Side-chain replacements in a minibinder against an HK97 gp10 family phage protein

A lone tryptophan sits among helical leucines and phenylalanines at the binding site of the target, an HK97 gp10 family phage protein from Bacillales. The binder has 63 residues, with two strands followed by two helices. All structures and binding outcomes here are computed predictions, not measurements.

Target sequence: MPIEFEGLSEFQKDLLELAQETLPRETNRIMGRIGTRATTHVRREARAKVGKNGRGPTGNYYKRIKRGRVFKDKEGKIVTRVINSAPHAHLIEYGHKQVTKDGREVGFVPGKHVMSNGAKNFDNSGDFEKMLSDWLDEMLDSKGL

Starting binder sequence: MKELSSDFRRDPETGFGARFDERSSAGFQARVAVLFVKTTPASLPNPRREVKRFFDEALRAAE

A model of the two together, with the target as the first chain:
């Protein structure tokens, strides 16, 4: 949708062009970088909370935590995710009942909450805001602004 | 355990905890730039610094 303004300075005109043309074109790249940084926070949580430095029962639990693709959702928003494809990932995350071979419940293993705590750590780190702020600087620099 | 595997469907995109909000969207950046232009005088001594401050404040306010 075109936006018309009168009385604008040259800087304001260039800023609007940046926002309407350059930033949309570059959004997938910055989202990929942000997703990778969030993945780093979640992998760090895995190494801290899952035995043998995040290896878990199958030996490489933390390595199964990866950034998903950047995609556009049904509402047109650009999205990425941190994905855990490790075997039994939900049991490690949320916990599970311990049962004997005859089916009798004898205990409960508490969840490790790797994904949720890693996401909270990323949110609390300020990295999301800093990366978008630094990205704006990069885009302003690229336009001589 | 095979029984857990048959009932356990590995979610190819667990998605939780890492879905990023609209602040990273082109729509957000465009709206912030429009708001800056609408609310800021056309002539400033250091417009780059002011737009950067405005954008950073908008990011934090949208948390």
């Amino acid at each position: 949708m075109p936006i018309e303004f009168e009385g604008l300075s040259e800087f304001q005109k260039d800023l609007l062009e940046l926002a309407q043309e350059t930033l949309p074109r570059e959004t997938n790249r910055i989202m990929g970088r942000i997703g990778t940084r969030a993945t780093t926070h979640v992998r760090r949580e895995a190494r801290a909370k899952v035995g043998k430095n995040g290896r878990g029962p199958t030996g490489n639990y933390y390595k199964r935590i990866k950034r998903g693709r950047v995609f556009k959702d049904k509402e047109g928003k650009i999205v990425t995710r941190v994905i855990n494809s490790a075997p039994h990932a939900h049991l490690i995350e949320y916990g599970h009942k311990q049962v004997t071979k005859d089916g009798r419940e004898v205990g409960f293993v508490p969840g490790k909450h790797v994904m949720s705590n890693g996401a909270k750590n990323f949110d609390n780190s300020g990295d999301f805001e800093k990366m978008l702020s630094d990205w704006l600087d990069e885009m302003l620099d690229s336009k001589g602004l | 355990m095979k029984e857990l595997s048959s009932d356990f469907r590995r979610d190819p995109e667990t998605g939780f905890g890492a879905r990023f909000d609209e602040r990273s969207s082109a729509g957000f950046q465009a709206r912030v730039a429009v708001l800056f232009v609408k609310t800021t005088p056309a002539s400033l001594p250091n417009p780059r610094r002011e737009v950067k401050r405005f954008f950073d404040e908008a990011l934090r306010a949208a948390e």

Each design modifies the best design so far. Replacements always refer to the binder.

Design 1. E63R replaces the terminal glutamate, which has no steady target contact. The modelled interaction gets stronger, and the replacement is kept. In a shifted pose, R63 forms a salt bridge with target E129, suggesting that a positive charge suits this acidic spot.

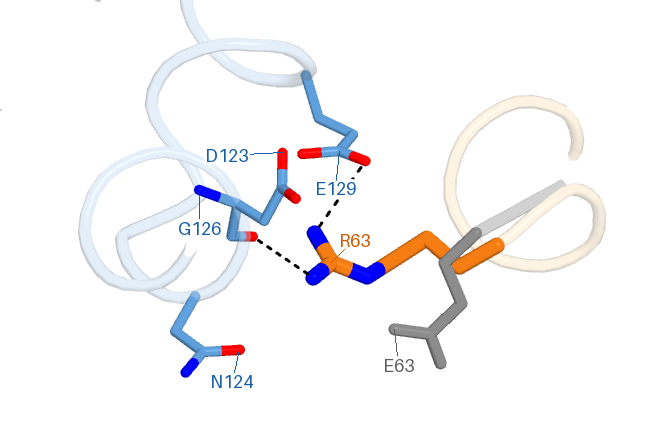
E63R near target D123 and E129, with the old side chain gray, the new one orange and target residues blue. In every panel, a dashed line is a polar contact in that particular model; the text goes by what most predictions agree on, which may be fewer bonds.

Design 2. R19I, in the second strand, removes an arginine paired with target D73. The design is predicted to bind more weakly and is set aside. No reliable pose emerges, so the lost charge pair is only a possible cause.

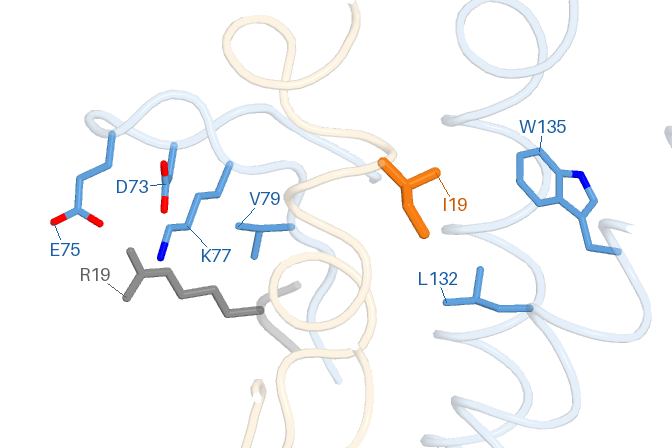
R19I laid onto the earlier pose, near target D73, E75 and K77.

Design 3. A33L enlarges a first-helix alanine that rests against target L15. This is expected to enhance affinity and is carried forward. Leucine reaches target A19 and L136 as well as L15, probably filling nonpolar space between the target's helices.

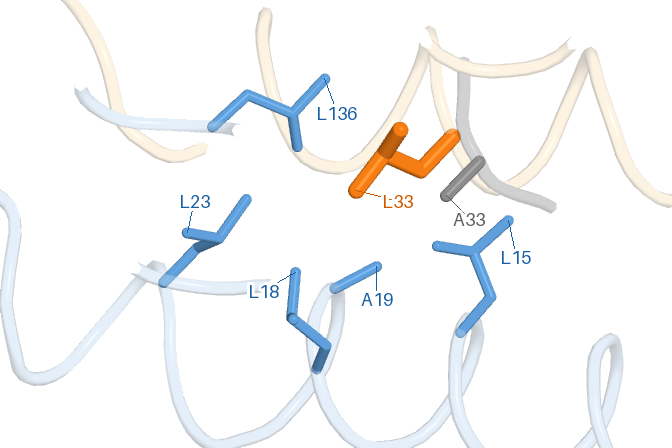
A33L among target L15, A19, L23 and L136.

Design 4. R23I changes a second-strand arginine that lies against target F128 and pairs with E129. The modelled interaction gets weaker. The pose moves, and isoleucine keeps the F128 contact but cannot form the salt bridge, which may explain the loss.

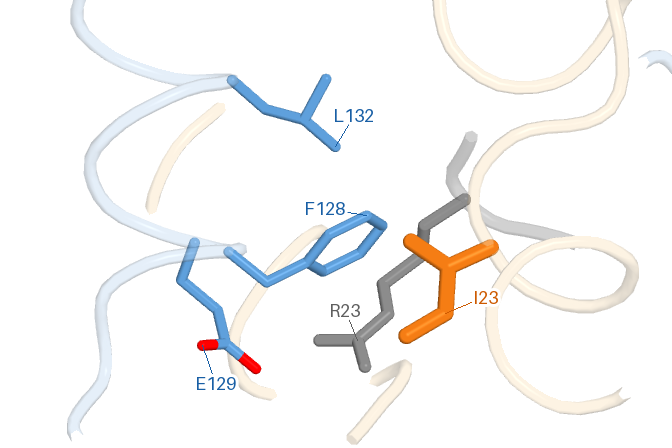
R23I beside target F128, E129 and L132.

Design 5. R48K/V51K/F55V alters the second helix, where R48 pairs with target D137 and D141, V51 touches target F11 and L15, and F55 meets target L132 and L136. Predicted binding is far weaker, and the binder cannot be placed with confidence. A lysine facing nonpolar residues is plausibly costly, although the three effects are not separated.

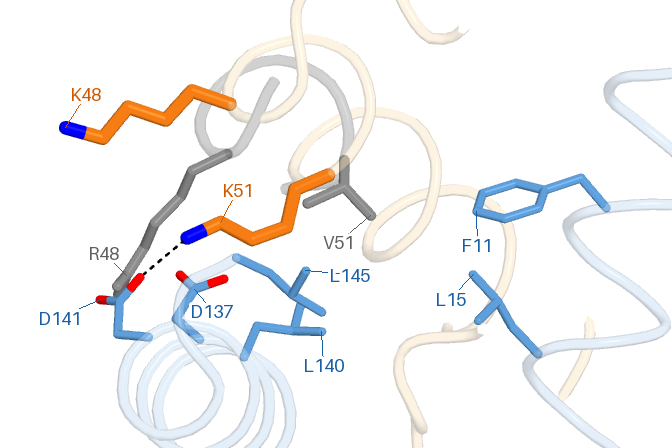
V51K and R48K with target F11, L15, D137 and D141.

Design 6. F8I/F36V replaces two rings: first-strand F8 contacts a target patch including A89, E93, Y94 and M115, and first-helix F36 touches target L15. The pair is predicted to diminish binding greatly. I8 retains only M115 and V36 has no steady partner, so these shorter side chains probably lack the necessary reach.

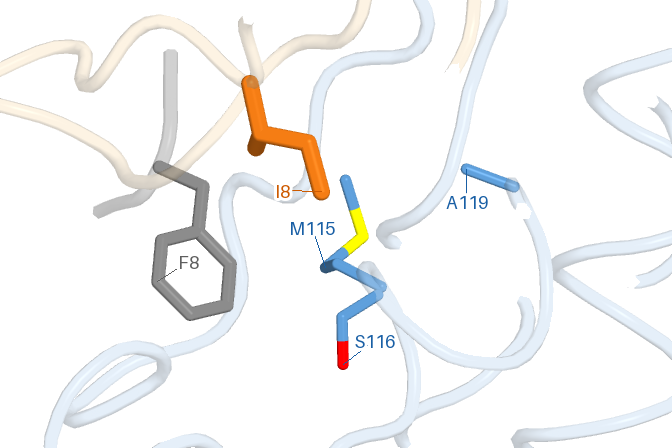
F8I near target M115, S116 and A119, with the old binder laid onto the new pose.

Design 7. G15P/F55L changes a loop glycine without steady contacts and the second-helix ring on target L132 and L136. The modelled interaction gets much weaker. In the altered pose, P15 grazes target N84 and L55 holds only L136. Reduced packing, a stiffer loop or both could be responsible.

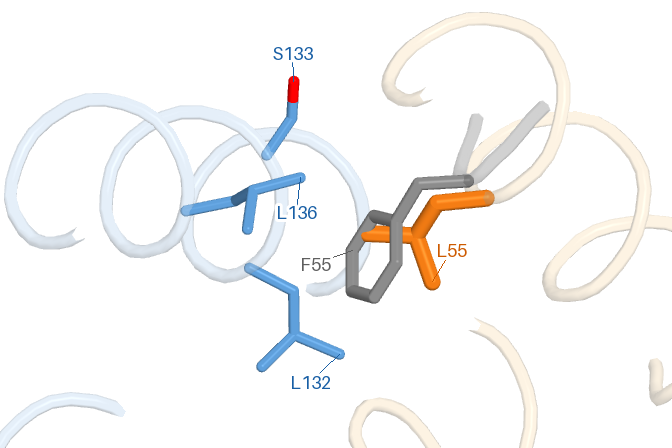
F55L beside target L132, S133 and L136.

Design 8. D56H replaces a second-helix aspartate hydrogen-bonded to target S133. It is expected to reduce affinity. Histidine keeps that bond, but the pose changes and binder K52 loses its hold on S133, suggesting that the ring disturbs its neighbour.

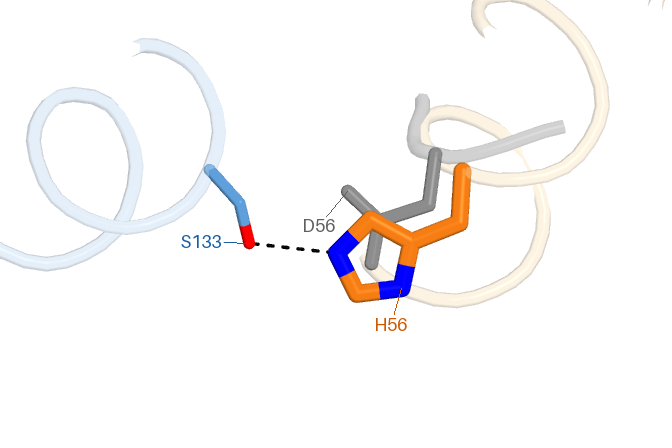
D56H next to target S133.

Design 9. M1I/G15N/D56F changes the same aspartate and two loop residues that lack steady contacts. The design is predicted to bind much more weakly. Neither loop position gains a partner, and F56 lies against target E129 instead of bonding to S133. That lost bond is a plausible contributor, though it is not isolated.

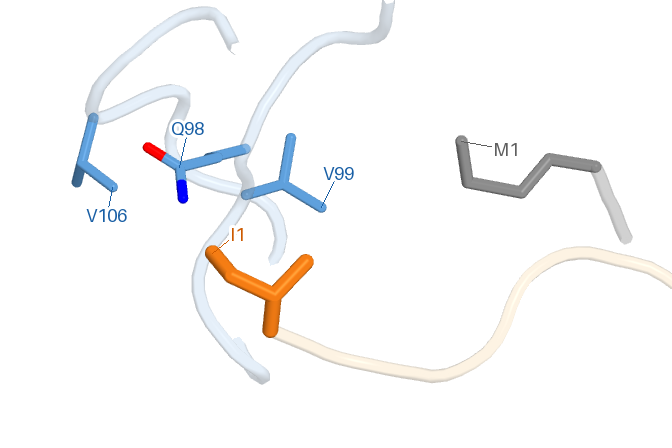
M1I with target Q98, V99 and V106, the old binder laid onto the new pose.

Design 10. K2A/D56V/L59F replaces a loop lysine that brushes target H96, the aspartate bonded to target S133, and a second-helix leucine on target E129 and L132. Expected affinity falls sharply. With no dependable pose, a missing hydrogen bond and crowding by the new ring remain conjectures.

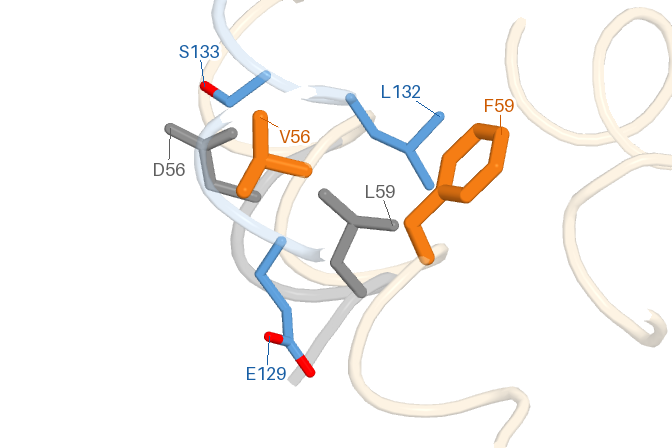
L59F and D56V laid onto the earlier pose, near target E129, L132 and S133.

Design 11. F20R/R23K alters the second strand, where F20 contacts target M31, I34, T80 and F122, and R23 contacts target F128 and E129. The modelled interaction gets weaker. The binder shifts, R20 takes over F128 and E129, and K23 has no steady contact. The relocated salt bridge apparently does not make up for the ring's nonpolar packing.

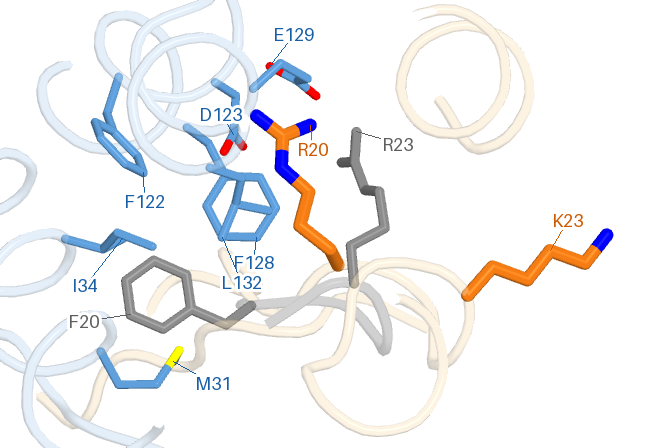
F20R and R23K with target M31, I34, F122, F128 and E129.

Design 12. P41T/R63N replaces a loop proline that skims target Q12 and the arginine engaging target E129 and the D123 backbone. This is predicted to diminish binding substantially. In a shifted pose, T41 has no steady partner and N63 only hydrogen-bonds to E129. Losing the charge probably contributes, in line with design 1.

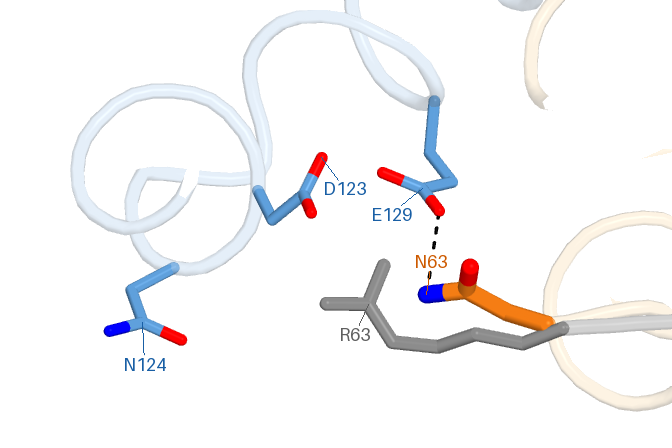
R63N near target D123, N124 and E129.

Design 13. A26L/L33Y enlarges a loop alanine on target T27 and the first-helix leucine among target L15, A19 and L136. The design is predicted to bind far more weakly and has no reliable pose. Tyrosine may be too large or polar for this space, but A26L could also be responsible.

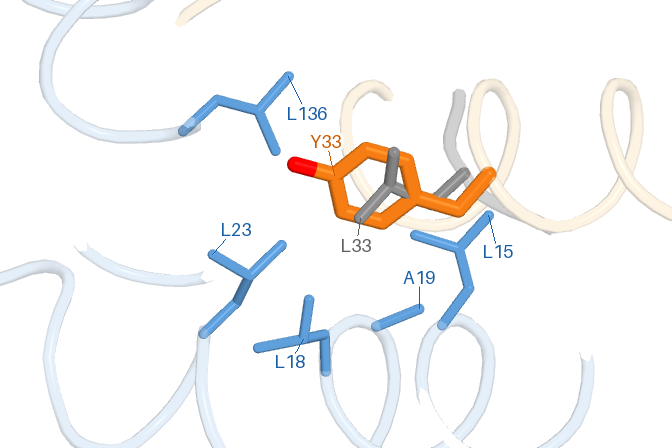
L33Y among target L15, A19, L23 and L136.

Design 14. S5Y/A18L/E22I changes three strand positions: S5 and A18 have no steady contacts, and E22 only grazes target K77. The modelled interaction gets much stronger, and all three are carried forward. In a new pose, Y5 touches target K77, binder L18 meets target A89, E93 and M115, and I22 sits against target I34, T80, F122 and F128. Binder residues 18, 20 and 22 form backbone hydrogen bonds with target N84, V82 and T80, respectively. The alternating nonpolar side chains likely help the two strands pair, outweighing the loss of the bridge from binder R23 to target E129.

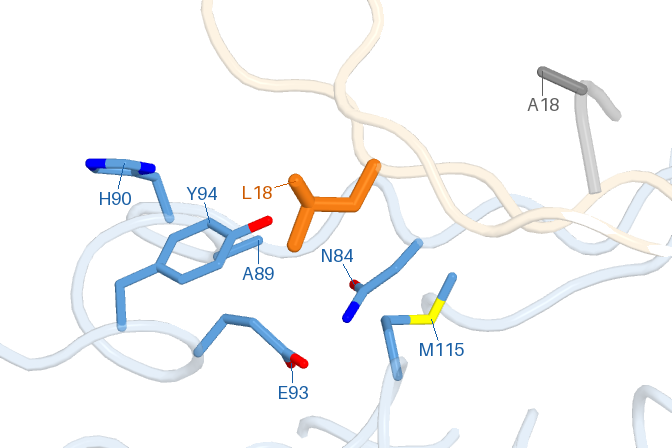
A18L near target N84, A89, E93 and M115, with the old binder laid onto the new pose.

Design 15. I22T puts a smaller, polar residue in place of the isoleucine on target I34, T80, F122 and F128. It is expected to reduce affinity greatly. The pose moves, T22 only skims target T27, K77 and I78, and binder L18 loses its backbone bond to target N84. Both side chains favor strands, so isoleucine's nonpolar bulk is the likely anchor.

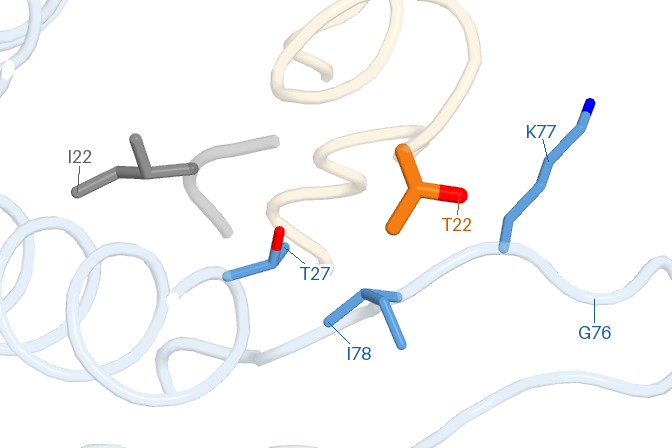
I22T near target T27, K77 and I78, with the old binder laid onto the new pose.

Design 16. F8Y/R19A/K52M changes F8, now on target E93, M115 and S116; R19, beside the like-charged target R81; and second-helix K52, bonded to target S133 and D137. Predicted binding is much weaker, with no trustworthy pose. Methionine cannot reproduce lysine's salt bridge, but the other replacements may matter too.

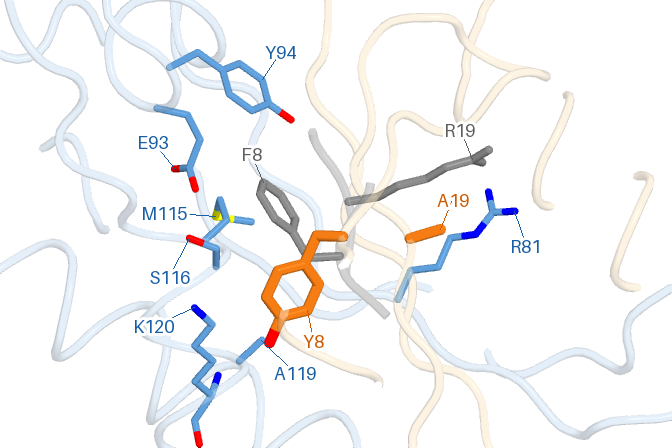
F8Y and R19A with target R81, E93, M115 and S116.

Design 17. Q29V replaces a first-helix glutamine lying against target W135. The design is predicted to bind more weakly. Valine keeps W135 and adds target L23, while binder L33 loses L23. These contacts do not clearly explain the result, although valine's low helix preference may play a part.

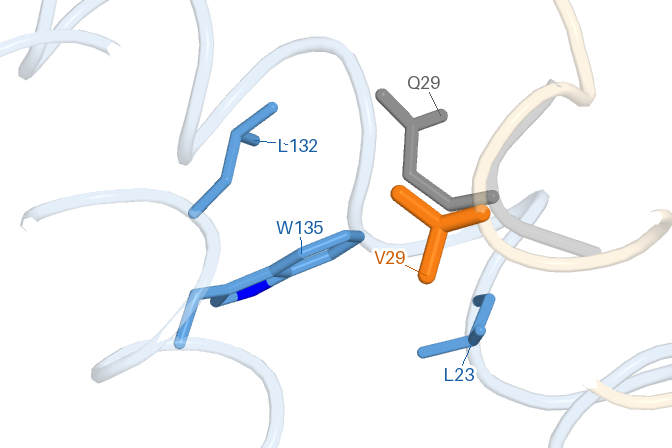
Q29V beside target L23, L132 and W135.

Design 18. Y5S/Q29A trims the first-strand tyrosine on target K77 and the glutamine on target W135. The pair is predicted to boost binding and is kept. A29 still touches W135, S5 brushes target F128, and binder K2 gains a backbone hydrogen bond to target K77. Alanine may suit the helix better than valine, but neither replacement is tested alone.

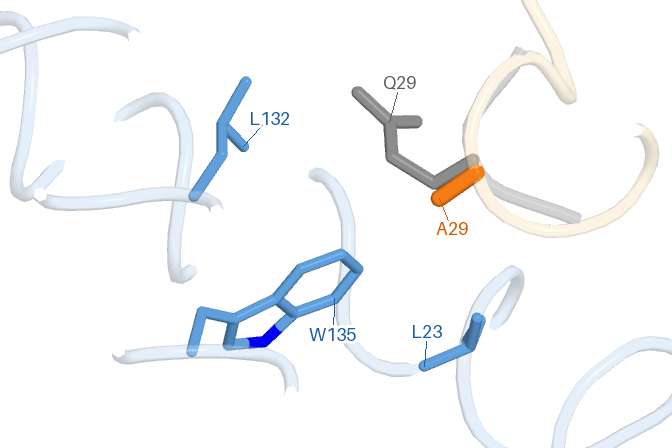
Q29A beside target L23, L132 and W135.

Design 19. D21Q neutralizes a second-strand aspartate that contacts target V79 and forms a salt bridge with R81. The modelled interaction is essentially unchanged, and D21 stays. Glutamine touches both residues and hydrogen-bonds to R81, which seems to compensate for the charge pair.

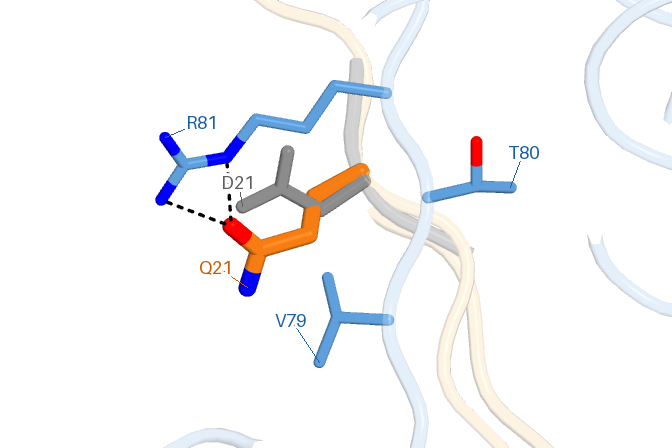
D21Q with target V79, T80 and R81.

The best design overall is design 18, which carries A18L/E22I/Q29A/A33L/E63R and is predicted to bind far more tightly than the start.

Final binder sequence: MKELSSDFRRDPETGFGLRFDIRSSAGFAARVLVLFVKTTPASLPNPRREVKRFFDEALRAAR

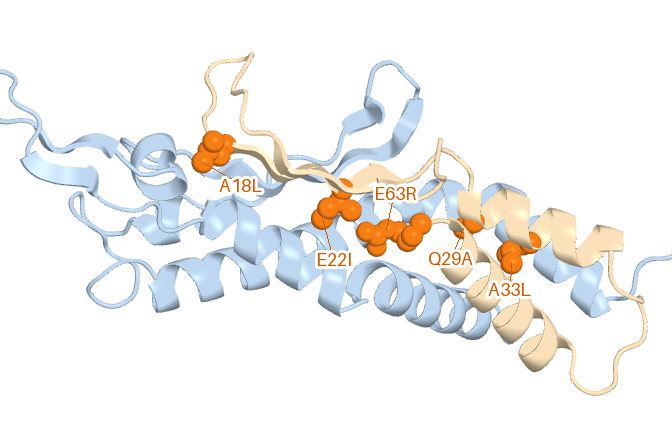
The final complex, with the target pale blue, the binder pale orange and side chains that differ from the start as orange spheres.

The predictions favor a binder strand that pairs with target residues 78 to 84 and presents large nonpolar side chains at alternating positions: L18, F20 and I22. Between them, binder position 21 accepts aspartate or glutamine opposite target R81. In the first helix, they favor leucine at 33, against target L15, A19 and L136, and accommodate alanine at 29 beside target W135. Phenylalanines at binder positions 8, 36 and 55 and valine at 51 also appear useful, though that evidence comes from combined replacements.

Around this core, the favored designs meet the acidic target residues E129, D137 and D141 with binder R63, K52 and R48, and keep binder D56 on target S133. The predictions argue against polar or charged residues at the nonpolar anchors, valine at 29, rings at 56, and removing a salt bridge without supplying another polar contact.